# Nanobody design against bacterial DNA polymerase subunit beta

The target is bacterial DNA polymerase subunit beta, possibly a single domain of it. The site combines a helix near its N-terminus, the end of a later helix and the adjoining loops.

Target sequence: MNRHAIEKLLAAHRAELGALGVRALSVFGSVARNEAGPQSDVDLLVEFEGTADFDRYMDLKFYLEDLLGRRVDLVTRGALRPRLQQIVEREAVRVA

Starting nanobody, a 112-residue VHH: EVQLVESGGGLVQAGGSLRLSCVASGITIEDNLMAWYRQPPGNERDWVATINSGSTFYADSVKGRFTVSRDNAKNTLYLQMNSLEPEDTATYYCWDVWDDIWGQGTLVTVSS

Folding the sequences together gives this model.
Amino acid sequence: MNRHAIEKLLAAHRAELGALGVRALSVFGSVARNEAGPQSDVDLLVEFEGTADFDRYMDLKFYLEDLLGRRVDLVTRGALRPRLQQIVEREAVRVA
Amino acid sequence: EVQLVESGGGLVQAGGSLRLSCVASGITIEDNLMAWYRQPPGNERDWVATINSGSTFYADSVKGRFTVSRDNAKNTLYLQMNSLEPEDTATYYCWDVWDDIWGQGTLVTVSS
């Protein structure tokens, strides 16, 4: 799985992502580095319009897992640990 | 070698129907994340439909008229296109998303 493919697919689904409350979605980790294997999880950083809650987070996670056919590790910007924050700032790529 | 080959395109009158096929060889597409895109003449490729193991997704412009499906026994992806309009004229491509493999395309021309 390369980053270009996920960018293209998620761009195609931007209207539905917006309906789920997504302001911005970025990929990081192995997919962002083009190092993902065939069964790699997909690491995504989300920023919601307004306040994120557990139901919105889970609705988006299920939508993305159903769409991508892979496990999605979905992280909100406010929940980034300091170490992960540095990684995200360095390698995250906006995909939607 | 891995290939996706589209077929079923052709000339059809507005209001008509066509069924496109995308036959995979060298890979098994069962449960793969697959998509249909189309490229109208002189334009960029536009997303049409996506299918995963039990879920389907459609662009607003084709909802209710197009249906994506697959037959795992035949290793084939389908796009059923009903109520065709001249704006549906394009070369249609199938895409195996995670493998990043595209077919060569099949031309659909819808005349008024």

On the target, the first helix presents A5, K8, L9, A12 and H13, and the later one Y63, D66, L67 and L68, so the site mixes leucines with polar and charged groups. The binder meets the first helix with framework residues Y37, W47 and W102 and with W95 and V97 of CDR3. Its CDR2 faces target H13 and the later helix, while L33 of CDR1 spans target L9 and L68.

All structures and outcomes here are computed predictions, with no measured affinities behind them. Each variant is made from, and compared with, the best design so far, called the reference. Swaps always name binder residues.

1. With V97→T in CDR3, computed binding goes down sharply. The valine rests against target L9, whereas the variant has no reliable placement on the target. Threonine has nearly the same shape but trades a methyl for a hydroxyl, which probably suits a leucine neighbour poorly. The starting design remains the reference.

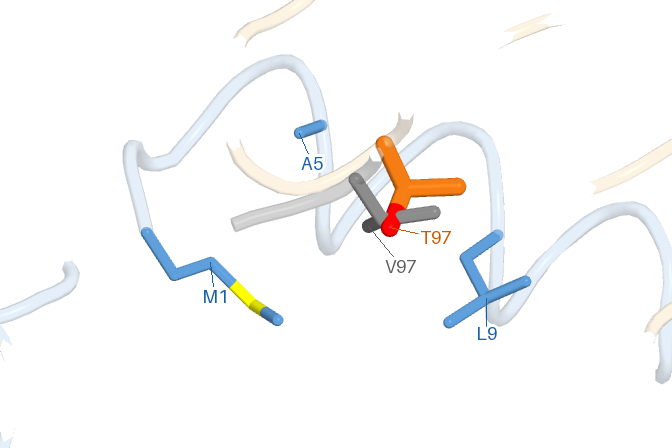
V97→T beside target M1, A5 and L9, with the old side chain in gray, the new one in orange and target residues in blue. The close-ups each come from a single predicted structure, whose polar contacts are dashed; the description keeps to bonds found in a majority of the models.

2. The CDR2 pair N52→E/F57→N makes the modelled interface deteriorate severely. In the reference, N52 hydrogen-bonds to the backbone of target D66 and L67, and F57 lies against target H13, Y63 and L67. The variant's pose is uncertain. An added negative charge near target D66, the lost ring or both could be responsible, and neither swap is kept.

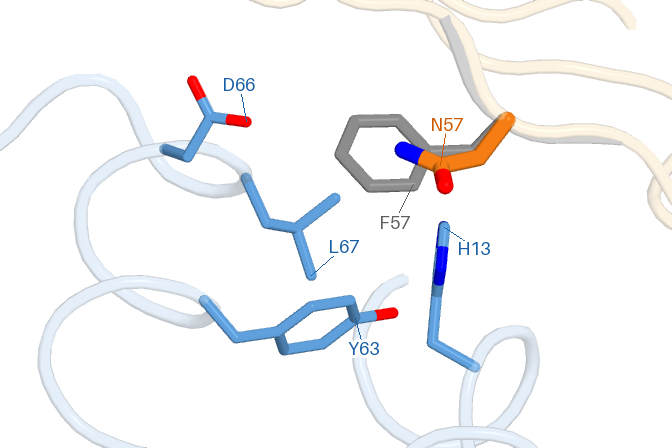
F57→N laid onto the reference pose, with target H13, Y63, D66 and L67.

3. S55→T/W98→D alters CDR2 and CDR3 together, and computed binding goes down. Beforehand, S55 hydrogen-bonds to target D66, while W98 contacts target M1, L68 and R70 and bonds to the L68 backbone. No dependable structure emerges to show what replaces these contacts, and the loss cannot be assigned to either swap. The reference stands.

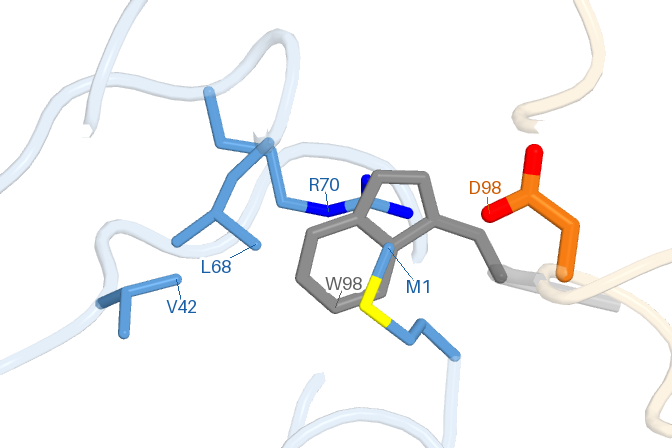
W98→D among target M1, V42, L68 and R70.

4. After V97→I, the modelled interface deteriorates greatly. Isoleucine preserves the hydrophobic character that valine offers target L9, yet the binder no longer settles convincingly. Taken with the threonine result, this suggests a position sensitive to size as well as polarity. Valine stays.

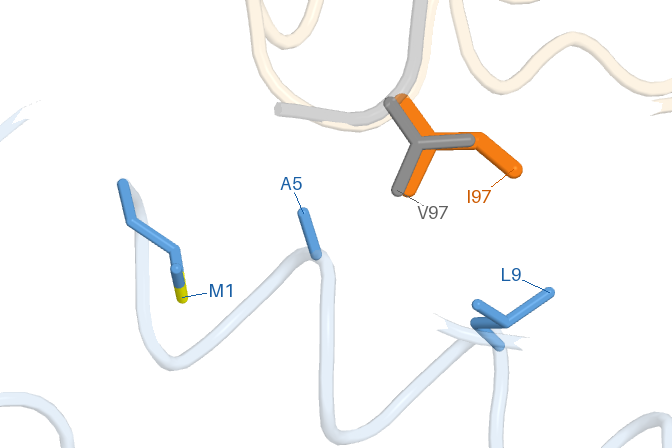
V97→I next to target M1, A5 and L9.

5. D100→N in CDR3 leaves computed binding about level. The aspartate hydrogen-bonds to target N2, while the neutral asparagine only grazes target N2 and A5. Neither that bond nor the negative charge appears decisive, and the reference keeps D100.

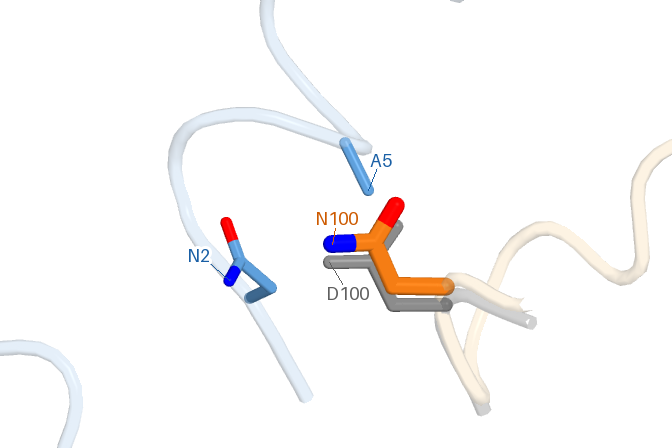
D100→N with target N2 and A5.

6. With N52→S in CDR2, the modelled interface improves. Asparagine bonds to the backbone of target D66 and L67; serine keeps the D66 bond and sits against L67. In CDR3, W95 gains contact with target L9, and V97 and D100 with target A5. The shorter polar side chain may let the whole binder seat more closely. This variant becomes the reference.

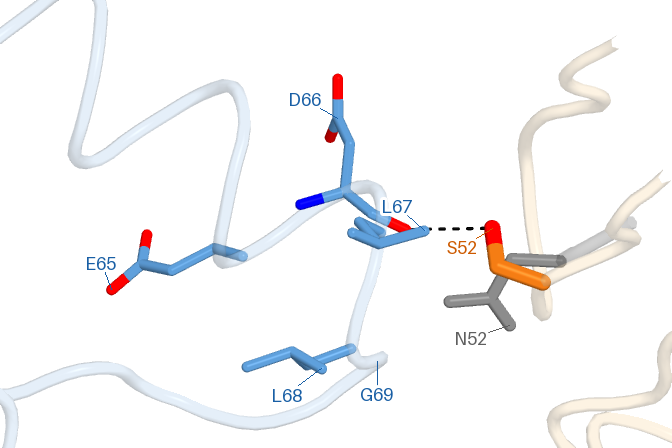
N52→S alongside the target stretch from E65 to G69.

7. Combining W95→R/W98→M in CDR3 sends computed binding far down. In the reference, W95 covers target A5, K8 and L9, and W98 reaches target M1, I6, V42, L68 and R70. The variant cannot be placed with confidence. Arginine may be repelled by target K8, but both rings disappear at once, so the cause is unresolved. The pair is dropped.

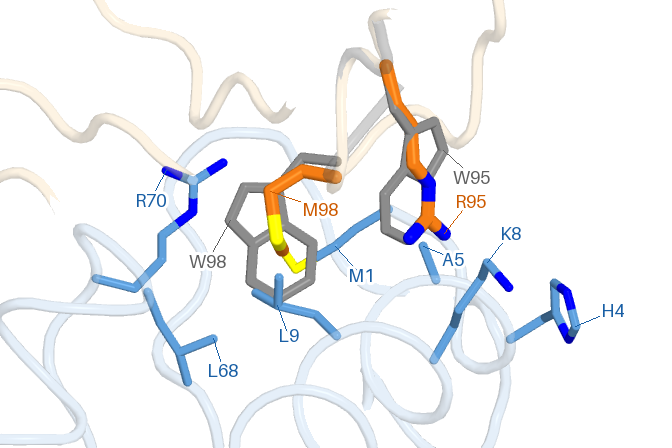
W95→R/W98→M laid onto the reference pose, near target M1, A5, K8, L9, L68 and R70.

8. Under F57→S/Y58→H in CDR2, the modelled interface deteriorates markedly, and no trustworthy pose remains. F57 in the reference presses on target H13, Y63 and L67, whereas Y58 only brushes target E16. Shrinking the phenylalanine is therefore the likelier cause, though this variant does not isolate it. Both aromatic residues are retained.

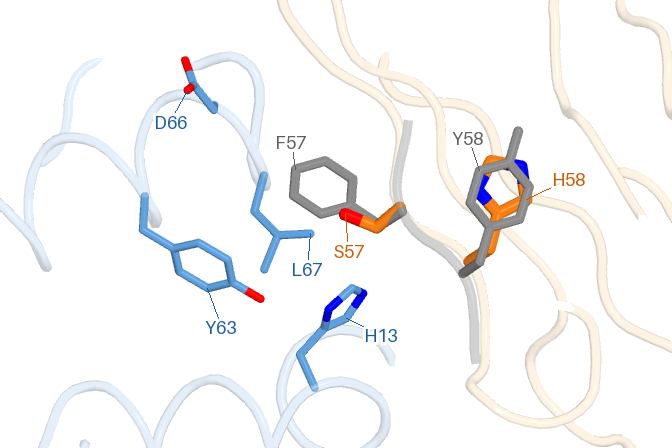
F57→S/Y58→H with target H13, Y63, D66 and L67.

9. G54→R adds a long side chain to CDR2, and computed binding goes up. Glycine has no consistent contact, while arginine lies along target E65, D66 and G69 and forms a salt bridge with E65. A positive charge plausibly suits this acidic helix end. The gain comes even though binder W98 no longer leans on target L68. The reference now carries S52 and R54.

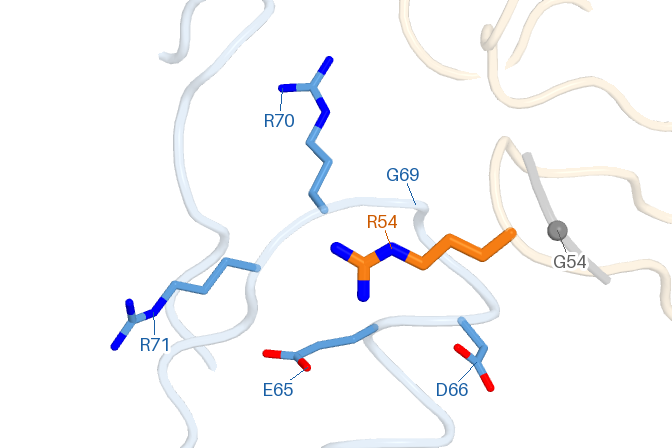
G54→R beside target E65, D66, G69, R70 and R71.

10. With R54→S/F57→H, computed binding goes down steeply. Serine gives up the salt bridge to target E65 and scarcely reaches D66. Histidine still meets target H13 and L67 but loses Y63 and D66, and the hydrogen bond from binder T50 to target H13 disappears. New contacts from binder S55 and W98 do not compensate. Either swap could contribute, and neither is adopted.

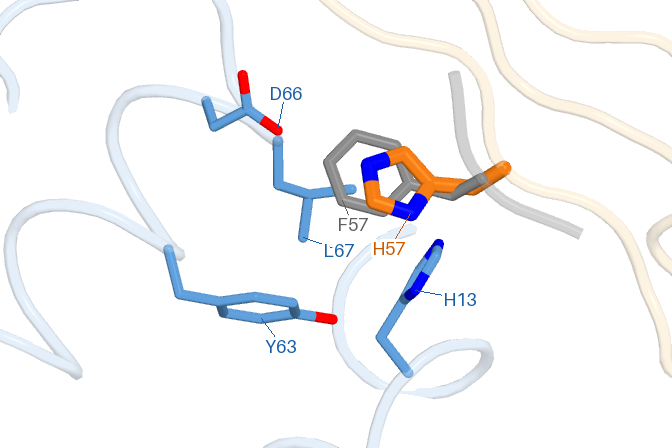
F57→H facing target H13, Y63, D66 and L67.

11. F57→N, now on its own, makes the modelled interface deteriorate sharply. Where the ring spans target H13, Y63, D66 and L67, asparagine merely skims H13 and L67. Binder T50 again loses its bond to target H13, and W95 its contact with target L9. This isolates position 57, where a small amide apparently cannot replace a broad nonpolar face. F57 stays.

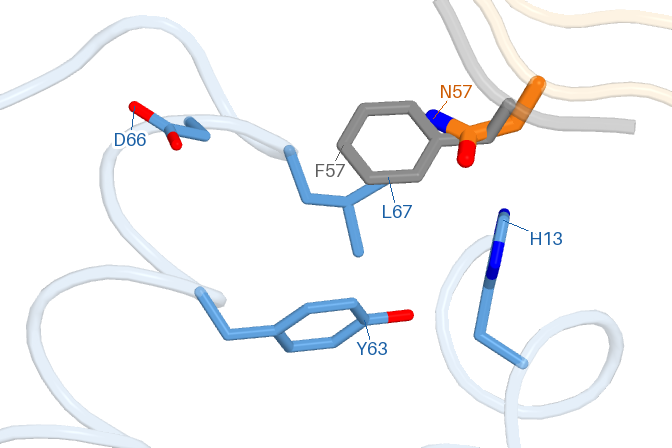
F57→N amid target H13, Y63, D66 and L67.

12. After R54→L, computed binding goes down by a wide margin. Leucine touches target D66 but loses G69 and the E65 salt bridge, and binder F57 leaves target D66. Binder L33, T50 and S52 pick up contacts without rescuing the result. Arginine's charge and reach seem to matter more here than hydrophobic bulk, and the reference is unchanged.

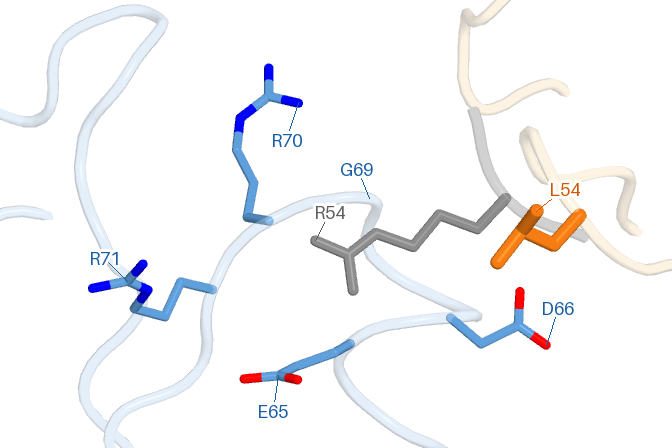
R54→L near target E65, D66, G69, R70 and R71.

13. Pairing F57→M/V97→T causes the modelled interface to deteriorate heavily. The swaps remove the ring lying on target H13, Y63, D66 and L67 and the valine meeting target A5 and L9, leaving the binder's position uncertain. Because V97→T is already damaging alone in the starting design, this says little about methionine at 57. Both swaps are set aside.

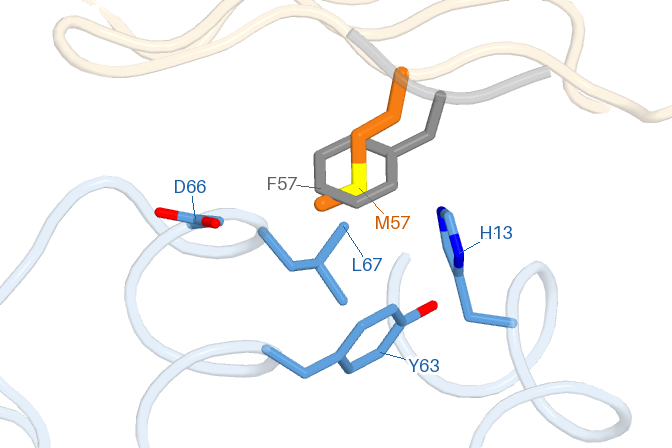
F57→M with target H13, Y63, D66 and L67.

14. S52→F takes computed binding far down. The serine hydrogen-bonds to the backbone of target D66, and with phenylalanine no credible pose is found. The ring cannot make that side-chain bond and is probably too large for a spot so near the target's main chain. Serine is retained.

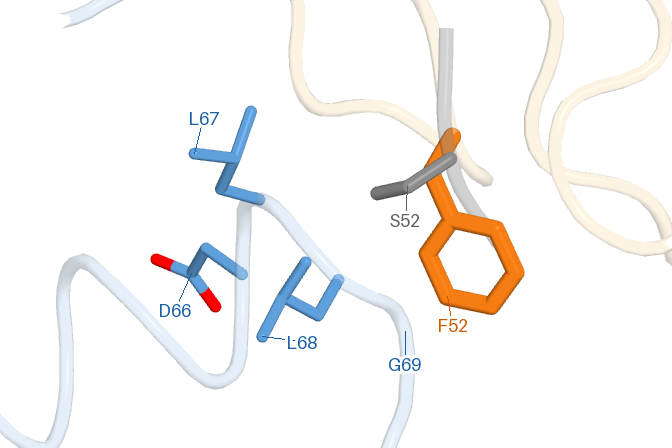
S52→F beside target D66, L67, L68 and G69.

15. With R54→Y/F57→R, the modelled interface deteriorates severely. Tyrosine keeps only the contact with target G69, while the new arginine meets target Y63 and forms a salt bridge with D66 but leaves H13 and L67. Binder T50 and S52 lose their hydrogen bonds and L33 slips off target L9, although S55 gains a bond to target D66. The new salt bridge seems a poor exchange for the original fit, and the reference holds.

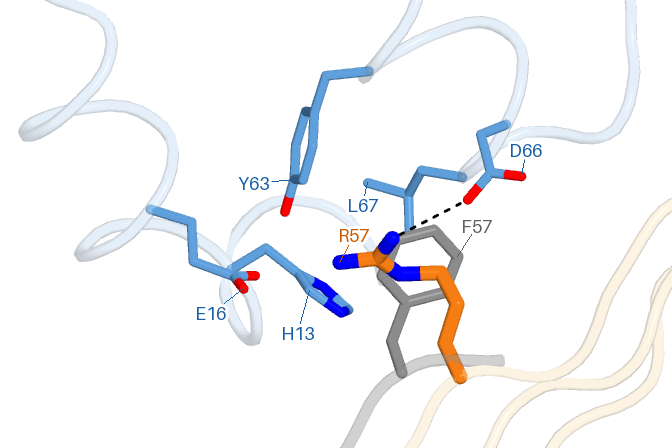
F57→R among target H13, E16, Y63, D66 and L67.

16. Following T50→I in CDR2, computed binding goes down strongly. Threonine hydrogen-bonds to target H13; isoleucine instead makes nonpolar contact with target L9, H13 and L67, and binder L33 loses its hold on L9. The larger side chain may crowd its neighbour as well as sacrificing a useful bond. T50 stays.

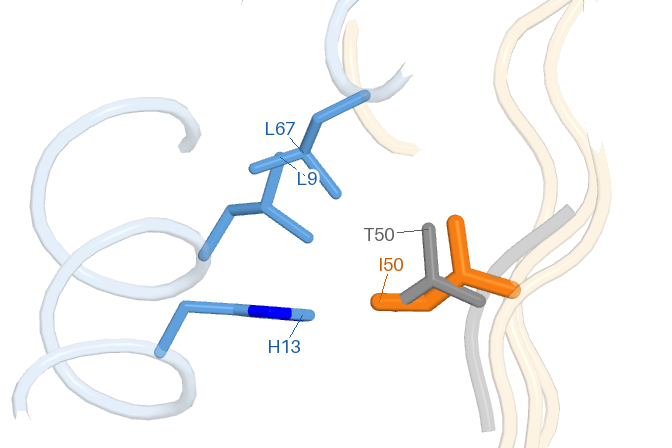
T50→I next to target L9, H13 and L67.

17. S55→A/W98→N changes CDR2 and CDR3, and the modelled interface improves. Alanine settles against target D66, which serine only grazes in the reference, and binder R54 gains contact with target R70. Asparagine gives up the tryptophan's packing on target M1, I6, V42 and R70, keeping just a light touch on M1 and R70. The contacts do not readily explain a net gain, and neither swap can be credited alone. Both enter the reference.

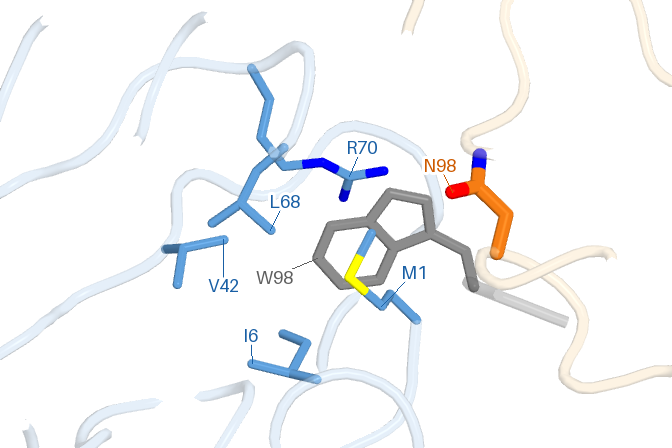
W98→N with target M1, I6, V42, L68 and R70.

18. With S53→Y in CDR2, computed binding goes down sharply. Serine hydrogen-bonds to the backbone of target G69, whereas tyrosine simply rests on that residue. Neighbouring binder R54 loses target G69 and R70 while gaining a salt bridge with D66. The bulky ring probably disturbs how CDR2 fits this target loop, and the swap is not kept.

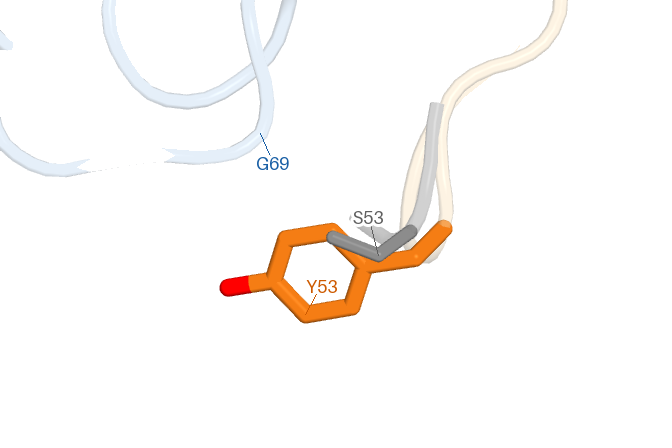
S53→Y beside target G69.

The best design overall is variant 17, which carries N52→S/G54→R/S55→A/W98→N. Its computed binding is far above that of the starting nanobody, and its interface is predicted with confidence.

Final sequence: EVQLVESGGGLVQAGGSLRLSCVASGITIEDNLMAWYRQPPGNERDWVATISSRATFYADSVKGRFTVSRDNAKNTLYLQMNSLEPEDTATYYCWDVNDDIWGQGTLVTVSS

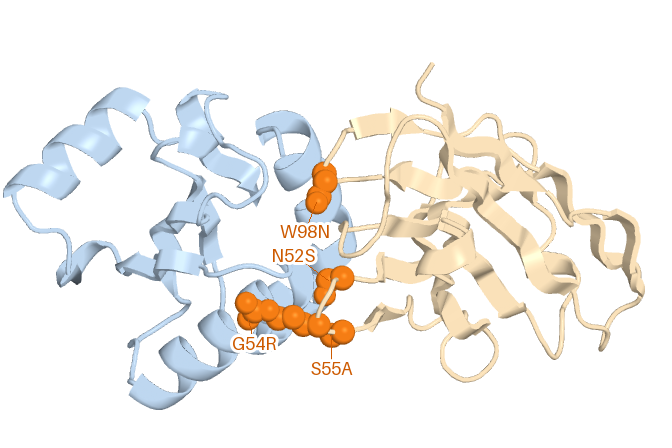
The whole final complex, with the target in pale blue, the binder in pale orange and the side chains that differ from the start as orange spheres.

Against this target, the predictions favor a closely fitted CDR2. Binder position 57 does best as phenylalanine, spread over target H13, Y63, D66 and L67. Every variant that replaces it has much lower computed binding, although only asparagine is tested alone. Position 54 favors arginine at the acidic helix end around target E65 and D66. Its salt bridge to E65 appears when it is introduced but is not evident in the final model, so its long reach toward target G69 and R70 may count alongside its charge.

Around these residues, the models prefer small side chains that can hydrogen-bond: binder T50 to target H13, S52 to the backbone of target D66, and S53 to the backbone of target G69. On the target's first helix, they favor valine at binder position 97 over both threonine and isoleucine. Binder W95 covers target A5, K8 and L9 and is sensible to keep, though it is changed only as part of a pair. Binder L33, Y37, W47 and W102 also form part of the predicted interface but remain untested.

There is more freedom elsewhere in the binder. Position 100 accepts asparagine with little computed change, and tryptophan at 98 is dispensable when asparagine there accompanies alanine at 55, although aspartate at 98 with threonine at 55 fares worse. The predictions argue against bulkier residues in place of the hydrogen-bonding ones at 50, 52 and 53, leucine at 54, a small polar residue at 57, and extra size or polarity at 97.